Our target is a Nocardioides protein containing an antitoxin Xre/MbcA/ParS-like toxin-binding domain, and the sequence may cover just one domain. The site spans several helices and a proline-rich loop, and we approach it with a helical minibinder of 67 residues.

Here is the target: MTGGQVHEMAEVVGPFWSEARAVAALGVSAETVASRRDSGTILALPTNDGVLVYPVDQFQKVGGGGDDVEVKPALLPFLRALRGFDPWAVAVLLHTPAPELDGATPLGWLSDGGAPDTLTRLGEVVAREWASSGPPSVGH

And here is the starting binder: MSEEEEREEEKREMLRRMLRERKEIKEFYRELKREGGEENEEKLEELREMQREFIRNLPMIMAFFRQ

Folding the sequences together gives this model.
């Protein structure tokens, strides 16, 4: 998968599902997935050709032993706080060591049993910082 | 070629390295905090400030990757 014009951070942020795969795994309609993108309750990334892909690391299995997944509930306030910003920056942030997390990444923090509120506060701090740095060149 | 393009490429390389070494960075935090002392606290604060600056600039850095 290294021969094309794939986004360079794909190896860090991946693996990914297509929208069809994400819809099937979530057990909802494509329209519901689109609504969640708009409300900041799922992270979707445009590839270089404009197709949306879904980082798999945001998902966890739903309890009860089924095959369905959900976006990690502890991640939802973080994603909402960062709604409207560059989704690739958000995806990379999920894998970036953060001083507020004692050097853990946001995903590693949750995996290590770290307090969800600490992650939510990081999201709120980052949202304020990104907003105060001036408008992103790509707009809203 | 230009100095601006070189600085942008340096930022992209720094991002690549930080992400490749994110487990080592976590362990470095743990070691500095465990051992303590004034020198290690200074190193820890320098690391924190570098990471805050990096995170603050992520949207700009990511825009360069899409070019």
């Amino acid at each position: 998968m290294t021969g094309g014009q794939v986004h360079e951070m794909a190896e860090v942020v991946g693996p990914f599902w297509s929208e069809a795969r994400a819809v099937a795994a979530l057990g909802v309609s494509a329209e519901t997935v689109a609504s969640r993108r708009d409300s900041g309750t799922i992270l979707a990334l445009p590839t270089n050709d404009g197709v949306l892909v879904y980082p798999v690391d945001q998902f966890q299995k739903v309890g009860g032993g089924g095959d369905d997944v959900e976006v990690k509930p502890a991640l939802l306030p973080f994603l909402r706080a960062l709604r409207g910003f560059d989704p690739w920056a958000v995806a990379v942030l999920l894998h970036t060591p953060a001083p507020e997390l004692d050097g853990a990444t946001p995903l590693g923090w949750l995996s290590d049993g770290g307090a969800p509120d600490t992650l939510t506060r990081l999201g709120e701090v980052v949202a304020r910082e990104w907003a105060s740095s001036g408008p992103p060149s790509v707009g809203h | 070629m230009s100095e601006e393009e070189e600085r942008e490429e340096e930022k992209r390389e720094m991002l690549r390295r930080m992400l490749r070494e994110r487990k080592e960075i976590k362990e470095f935090y743990r070691e500095l905090k465990r051992e303590g002392g004034e020198e290690n606290e200074e190193k820890l604060e320098e690391l924190r400030e570098m990471q805050r600056e990096f995170i603050r600039n992520l949207p700009m850095i990511m825009a360069f990757f899409r070019q």

All the structures and binding effects here are computed, not measured. Each variant is compared with the parent sequence, meaning the best design so far.

We begin with tyrosine in place of Arg22, in the binder's first helix, and proline in place of Arg56, in its second. When these are modeled, the complex is greatly destabilized. Arg22 lay against the target's Pro97 and Thr105; in a shifted pose, the tyrosine meets Val12, Val92, His95 and Thr96, while other first-helix contacts disappear. Position 56 hardly reaches the target either way. Proline can strain a helix, but we cannot separate the two replacements.

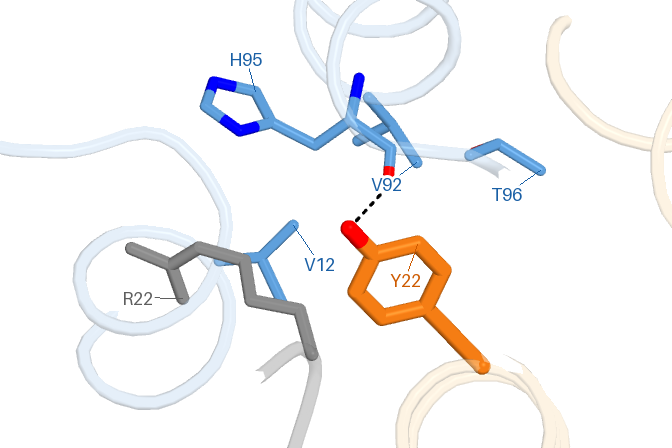
Tyrosine in place of Arg22 near target Val12, Val92, His95 and Thr96, with the old binder overlaid on the new pose, old side chain gray, new orange and target residues blue. Throughout, dashed lines are the polar contacts of just the one model drawn; some don't hold up in repeat predictions, and the text doesn't count them.

Next is glutamine in place of Arg16, in the first helix. Here's the deal: it is predicted to bind worse. Arginine forms a salt bridge with the target's Glu8, which neutral glutamine only grazes. Contacts farther along the helix also go, so the cost may reflect how the whole helix sits.

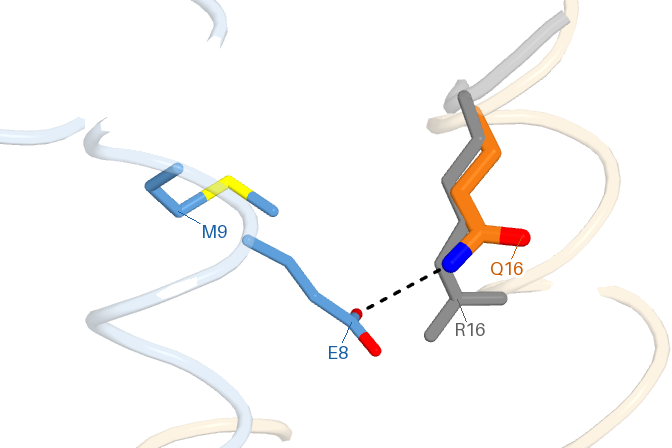
Glutamine in place of Arg16, with target Glu8 and Met9.

For methionine in place of Arg48, in the second helix, the predicted change in binding is a decrease. Both side chains rest on the target's Pro99, so the local contact doesn't explain it, although the first helix loses some packing.

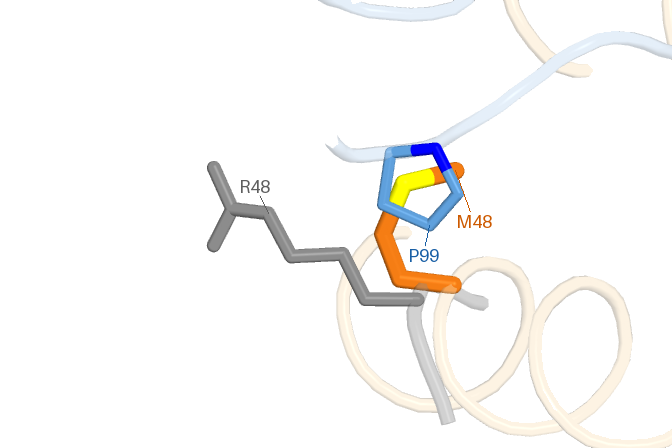
Methionine in place of Arg48, with target Pro99.

With tyrosine in place of Gln51, also in the second helix, predicted affinity rises above the parent's. Glutamine hydrogen-bonds to the backbone of the target's Pro97. Tyrosine gives that up but covers the loop from Thr96 through Pro99, and a broad ring plausibly suits those prolines. The pose shifts, bringing binder Met18 onto the target's Met9 and Val92. This becomes the parent sequence.

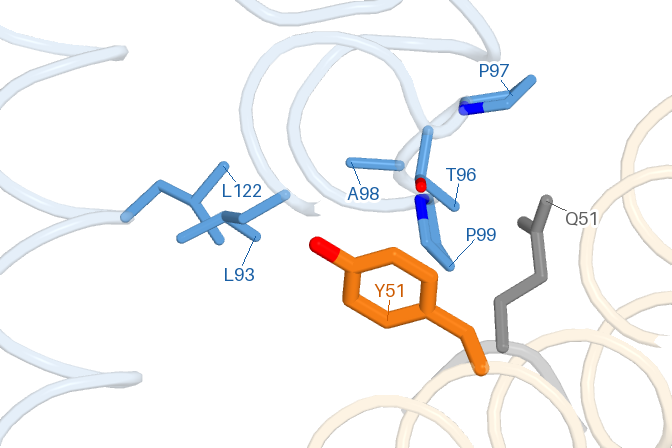
Tyrosine in place of Gln51, with target Leu93, Thr96 through Pro99, and Leu122.

Now take lysine in place of Arg12, in the first helix, with proline in place of Arg56 again. In the model, the complex is about as stable as before. Position 12 loses a faint touch on the target's Gln5 and Glu8. Proline keeps contact with the target's Glu129 but cannot form arginine's salt bridge, and the pose moves. That bridge seems dispensable here, and we keep the parent.

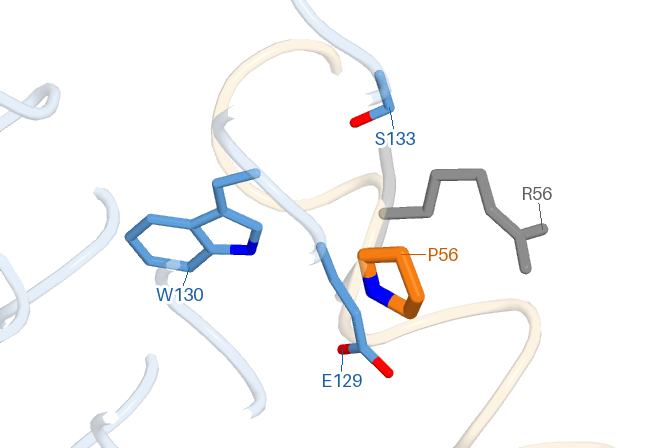
Proline in place of Arg56, with target Glu129, Trp130 and Ser133.

As for tyrosine in place of Leu58, in the second helix, it is expected to bind far worse. Leucine sits against the target's Ala89 and Val92, whereas tyrosine finds no stable contact and the binder shifts. The likely reading is that this nonpolar spot cannot accommodate a larger, hydroxyl-bearing ring.

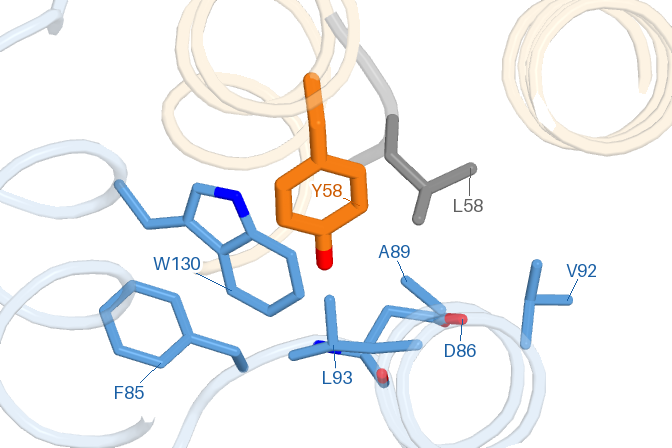
Tyrosine in place of Leu58, with target residues including Ala89, Val92, Leu93 and Trp130.

For phenylalanine in place of Tyr29, in the first helix, and valine in place of Ile55, in the second, the computed change in binding is an increase. Phenylalanine keeps tyrosine's contacts with the target's Pro97, Ala98, Pro99 and Gly103. Valine keeps the target's Val126 and Trp130 but lets go of Leu93. Both side chains become slightly smaller, and the contacts don't explain the gain. We carry both forward.

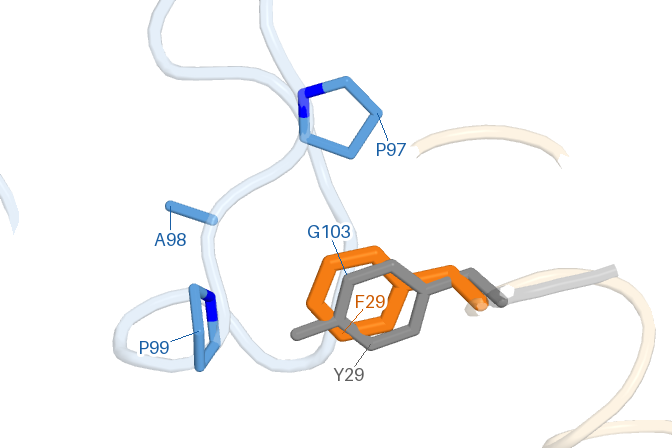
Phenylalanine in place of Tyr29, with target Pro97, Ala98, Pro99 and Gly103.

With tyrosine in place of Leu15 and serine in place of Arg22, both in the first helix, modeled affinity sinks far below the parent's. Leucine touches the target's Met9, and tyrosine loses that hold. Arginine by now lies on the target's Val12 and Thr96 and hydrogen-bonds to the His95 backbone; short serine meets only Pro97. Either loss could be responsible.

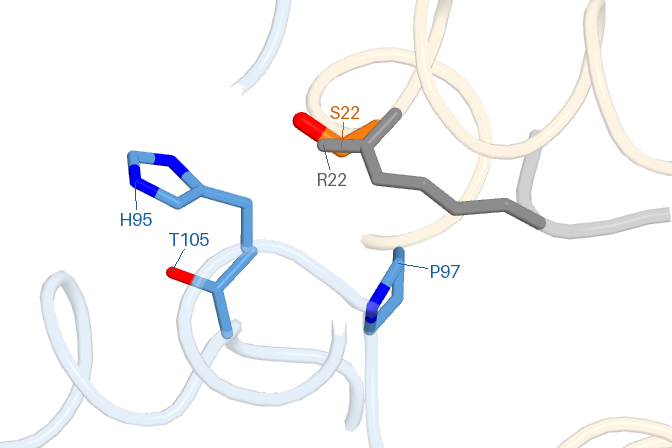
Serine in place of Arg22 near target His95, Pro97 and Thr105, with the old binder overlaid on the new pose.

When threonine in place of Phe54 is modeled, the complex is destabilized. From the second helix, the ring covers the target's Val92 and Thr96, and threonine is probably too short to reach them. Neighboring binder residues pick up contacts with the target's Leu93 and Trp130, evidently without making up the difference.

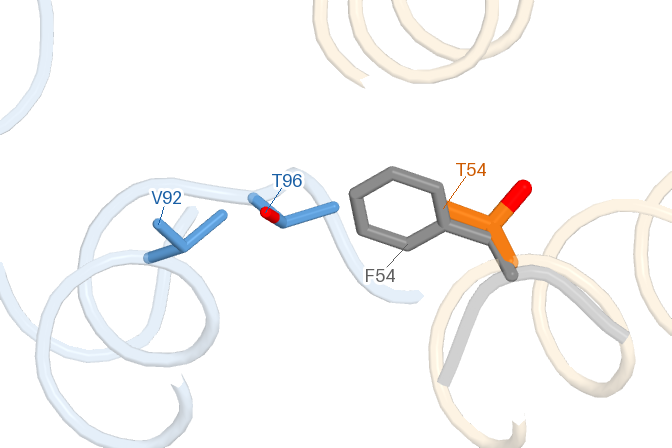
Threonine in place of Phe54, with target Val92 and Thr96.

Then comes histidine in place of Lys33, in the first helix, with isoleucine back in place of Val55. The prediction is that it binds about the same. Histidine loses lysine's hydrogen bond to the backbone of the target's Asp102, while isoleucine matches valine's contacts with Val126 and Trp130. Unless the effects cancel, either branched side chain serves at 55. The parent stays.

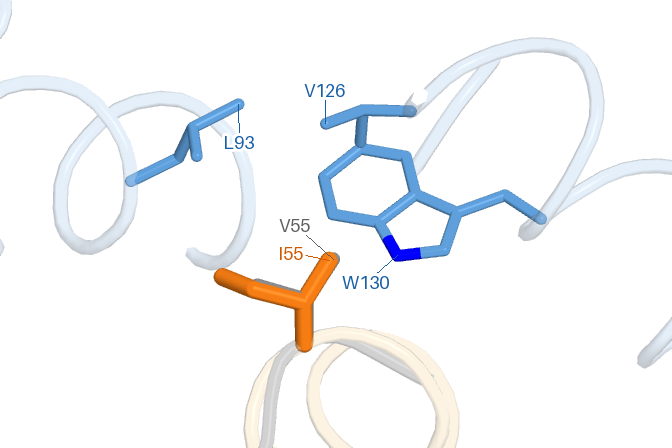
Isoleucine in place of Val55, with target Leu93, Val126 and Trp130.

For phenylalanine in place of Met62 and leucine in place of Phe65, near the end of the second helix, the predicted change in binding is an increase. Methionine touches the target's Trp88 and Ala89; phenylalanine keeps both and adds Met1, Met9, Asp86 and Val92. Position 65 goes from no lasting contact to brushing the target's Met1 and Gln5. Fuller coverage of a largely nonpolar patch is an attractive explanation, though neither replacement is tested alone. Both join the parent sequence.

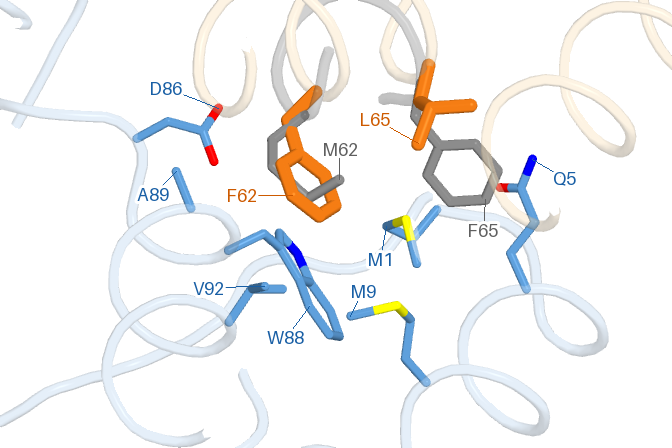
Phenylalanine in place of Met62 and leucine in place of Phe65, with target residues including Met1, Met9, Trp88, Ala89 and Val92.

With arginine in place of Leu19 and glutamine in place of Ile25, both in the first helix, expected affinity falls below the parent's. Arginine keeps leucine's contact with the target's Val12 and adds salt bridges to Glu8 and Glu11, but binder Arg16 loses its own bridge to Glu8. Position 25 stays at the interface's fringe. The arginines may compete, or the more polar side chains may pack the binder less well.

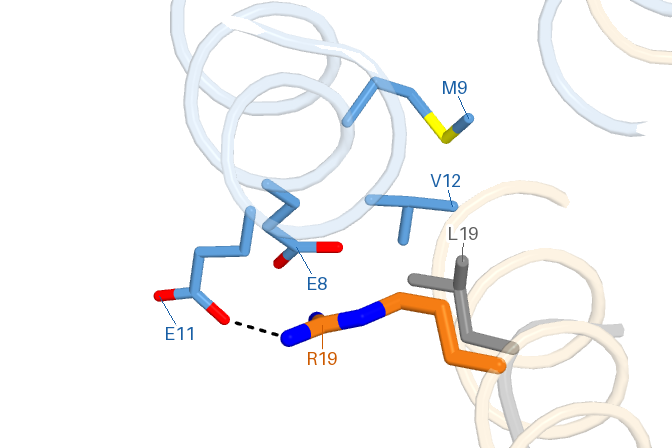
Arginine in place of Leu19, with target Glu8, Met9, Glu11 and Val12.

Staying in that helix, we model methionine in place of Glu21 and histidine in place of Arg22, and the complex is essentially unaffected. Position 21 has no persistent target contact either way. Histidine reproduces arginine's packing on the target's Val12 and Thr96, and its bond to the His95 backbone. The parent is retained.

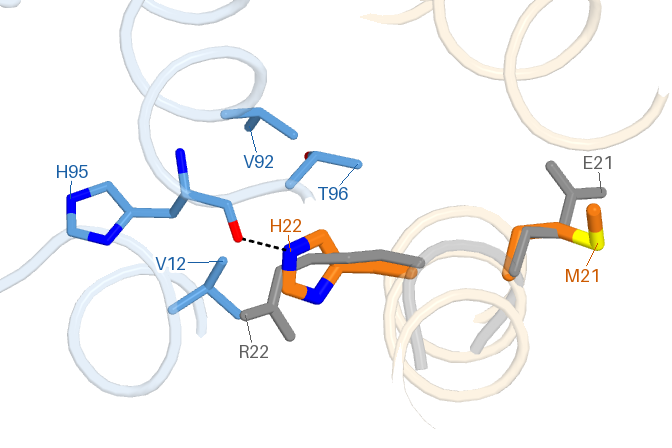
Histidine in place of Arg22 and methionine in place of Glu21, with target Val12, Val92, His95 and Thr96.

What about glutamate in place of Arg16 and histidine in place of Arg66, toward the binder's two ends? This variant is predicted to bind about as well as the parent, which we keep. Glutamate trades a salt bridge for a like charge beside the target's Glu8. Histidine trades the bridge to the target's Asp86 for a hydrogen bond and packs on Trp88. Given the earlier glutamine result, either histidine compensates or this parent depends less on Arg16.

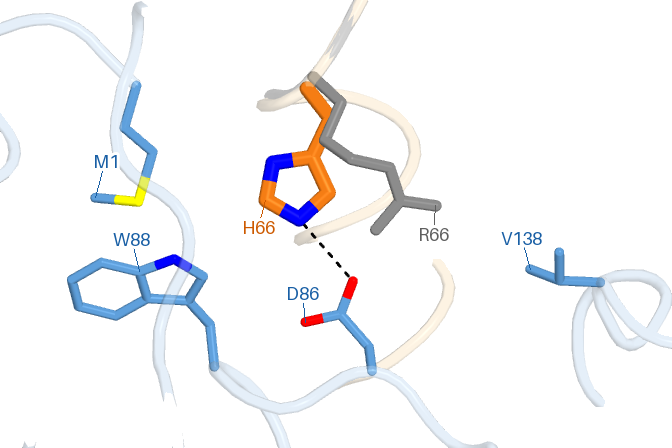
Histidine in place of Arg66, with target Met1, Asp86, Trp88 and Val138.

For valine in place of Leu19, in the first helix, and tryptophan in place of Arg52, in the second, the computed change in binding is negligible. Valine still touches the target's Val12. Where arginine only skims the target's Glu129, tryptophan spreads across Glu100, Leu122, Val125, Val126 and Glu129, with a hydrogen bond to Glu100. Binder Phe62, however, loses the target's Met9. More contact need not mean a gain, and neither replacement is kept.

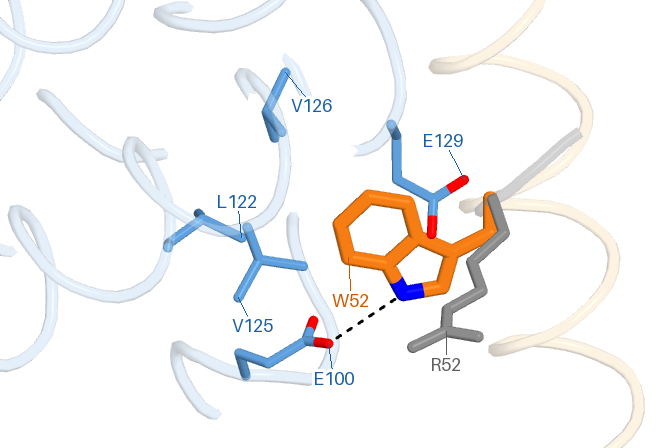
Tryptophan in place of Arg52, with target Glu100, Leu122, Val125, Val126 and Glu129.

With histidine in place of Arg22 on its own, predicted affinity stays level with the parent's. Histidine preserves the contacts with the target's Val12, Thr96 and His95 backbone, and adds a hydrogen bond to Thr96. Arginine's full positive charge therefore seems unnecessary here, but the parent stands.

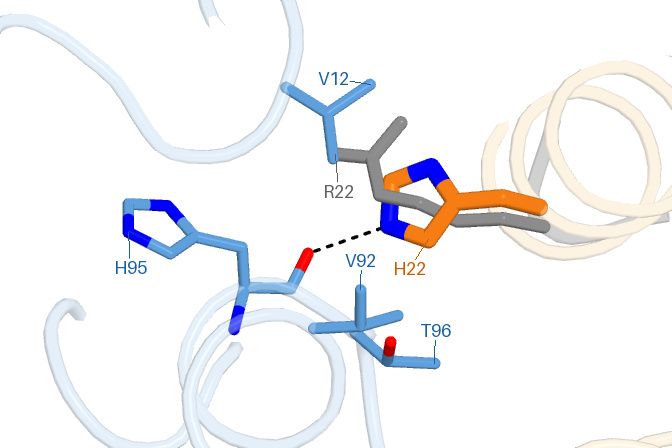
Histidine in place of Arg22, with target Val12, Val92, His95 and Thr96.

The best design, then, carries Phe29, Tyr51, Val55, Phe62 and Leu65. It is predicted to bind far better than the starting binder, with a confidently modeled interface.

Its sequence is: MSEEEEREEEKREMLRRMLRERKEIKEFFRELKREGGEENEEKLEELREMYREFVRNLPMIFAFLRQ

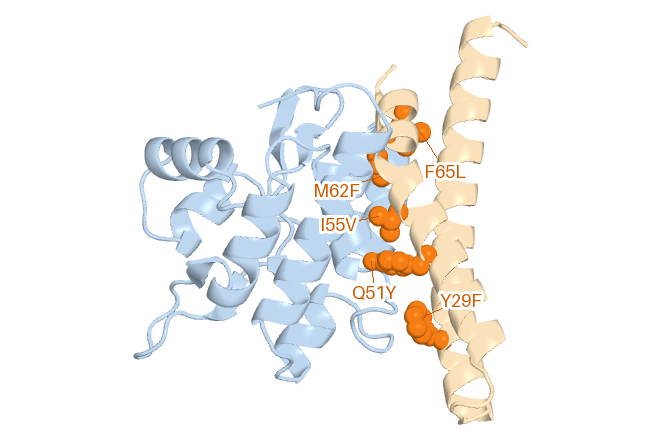
The final complex, with the target pale blue, the binder pale orange and side chains that differ from the start as orange spheres.

So what does this target want? The predictions favor aromatic rings at binder positions 29 and 51, against the target's Pro97 to Pro99 loop, with the clearest evidence for Tyr51. Along the target's nonpolar surface around Trp88, Ala89, Val92 and Trp130, they favor phenylalanine at 54, valine or isoleucine at 55, leucine at 58, and phenylalanine at 62 paired with leucine at 65.

In the first helix, they favor aliphatic side chains at 15 and 19, facing the target's Met9 and Val12, and arginine or histidine at 22, reaching its His95 backbone. Arginine is the safer choice at 16 and 48, though individual salt bridges are unreliable guides. The models argue against tyrosine at 58 and threonine at 54 and, less certainly because they came in pairs, against tyrosine at 15, arginine at 19, and serine or tyrosine at 22.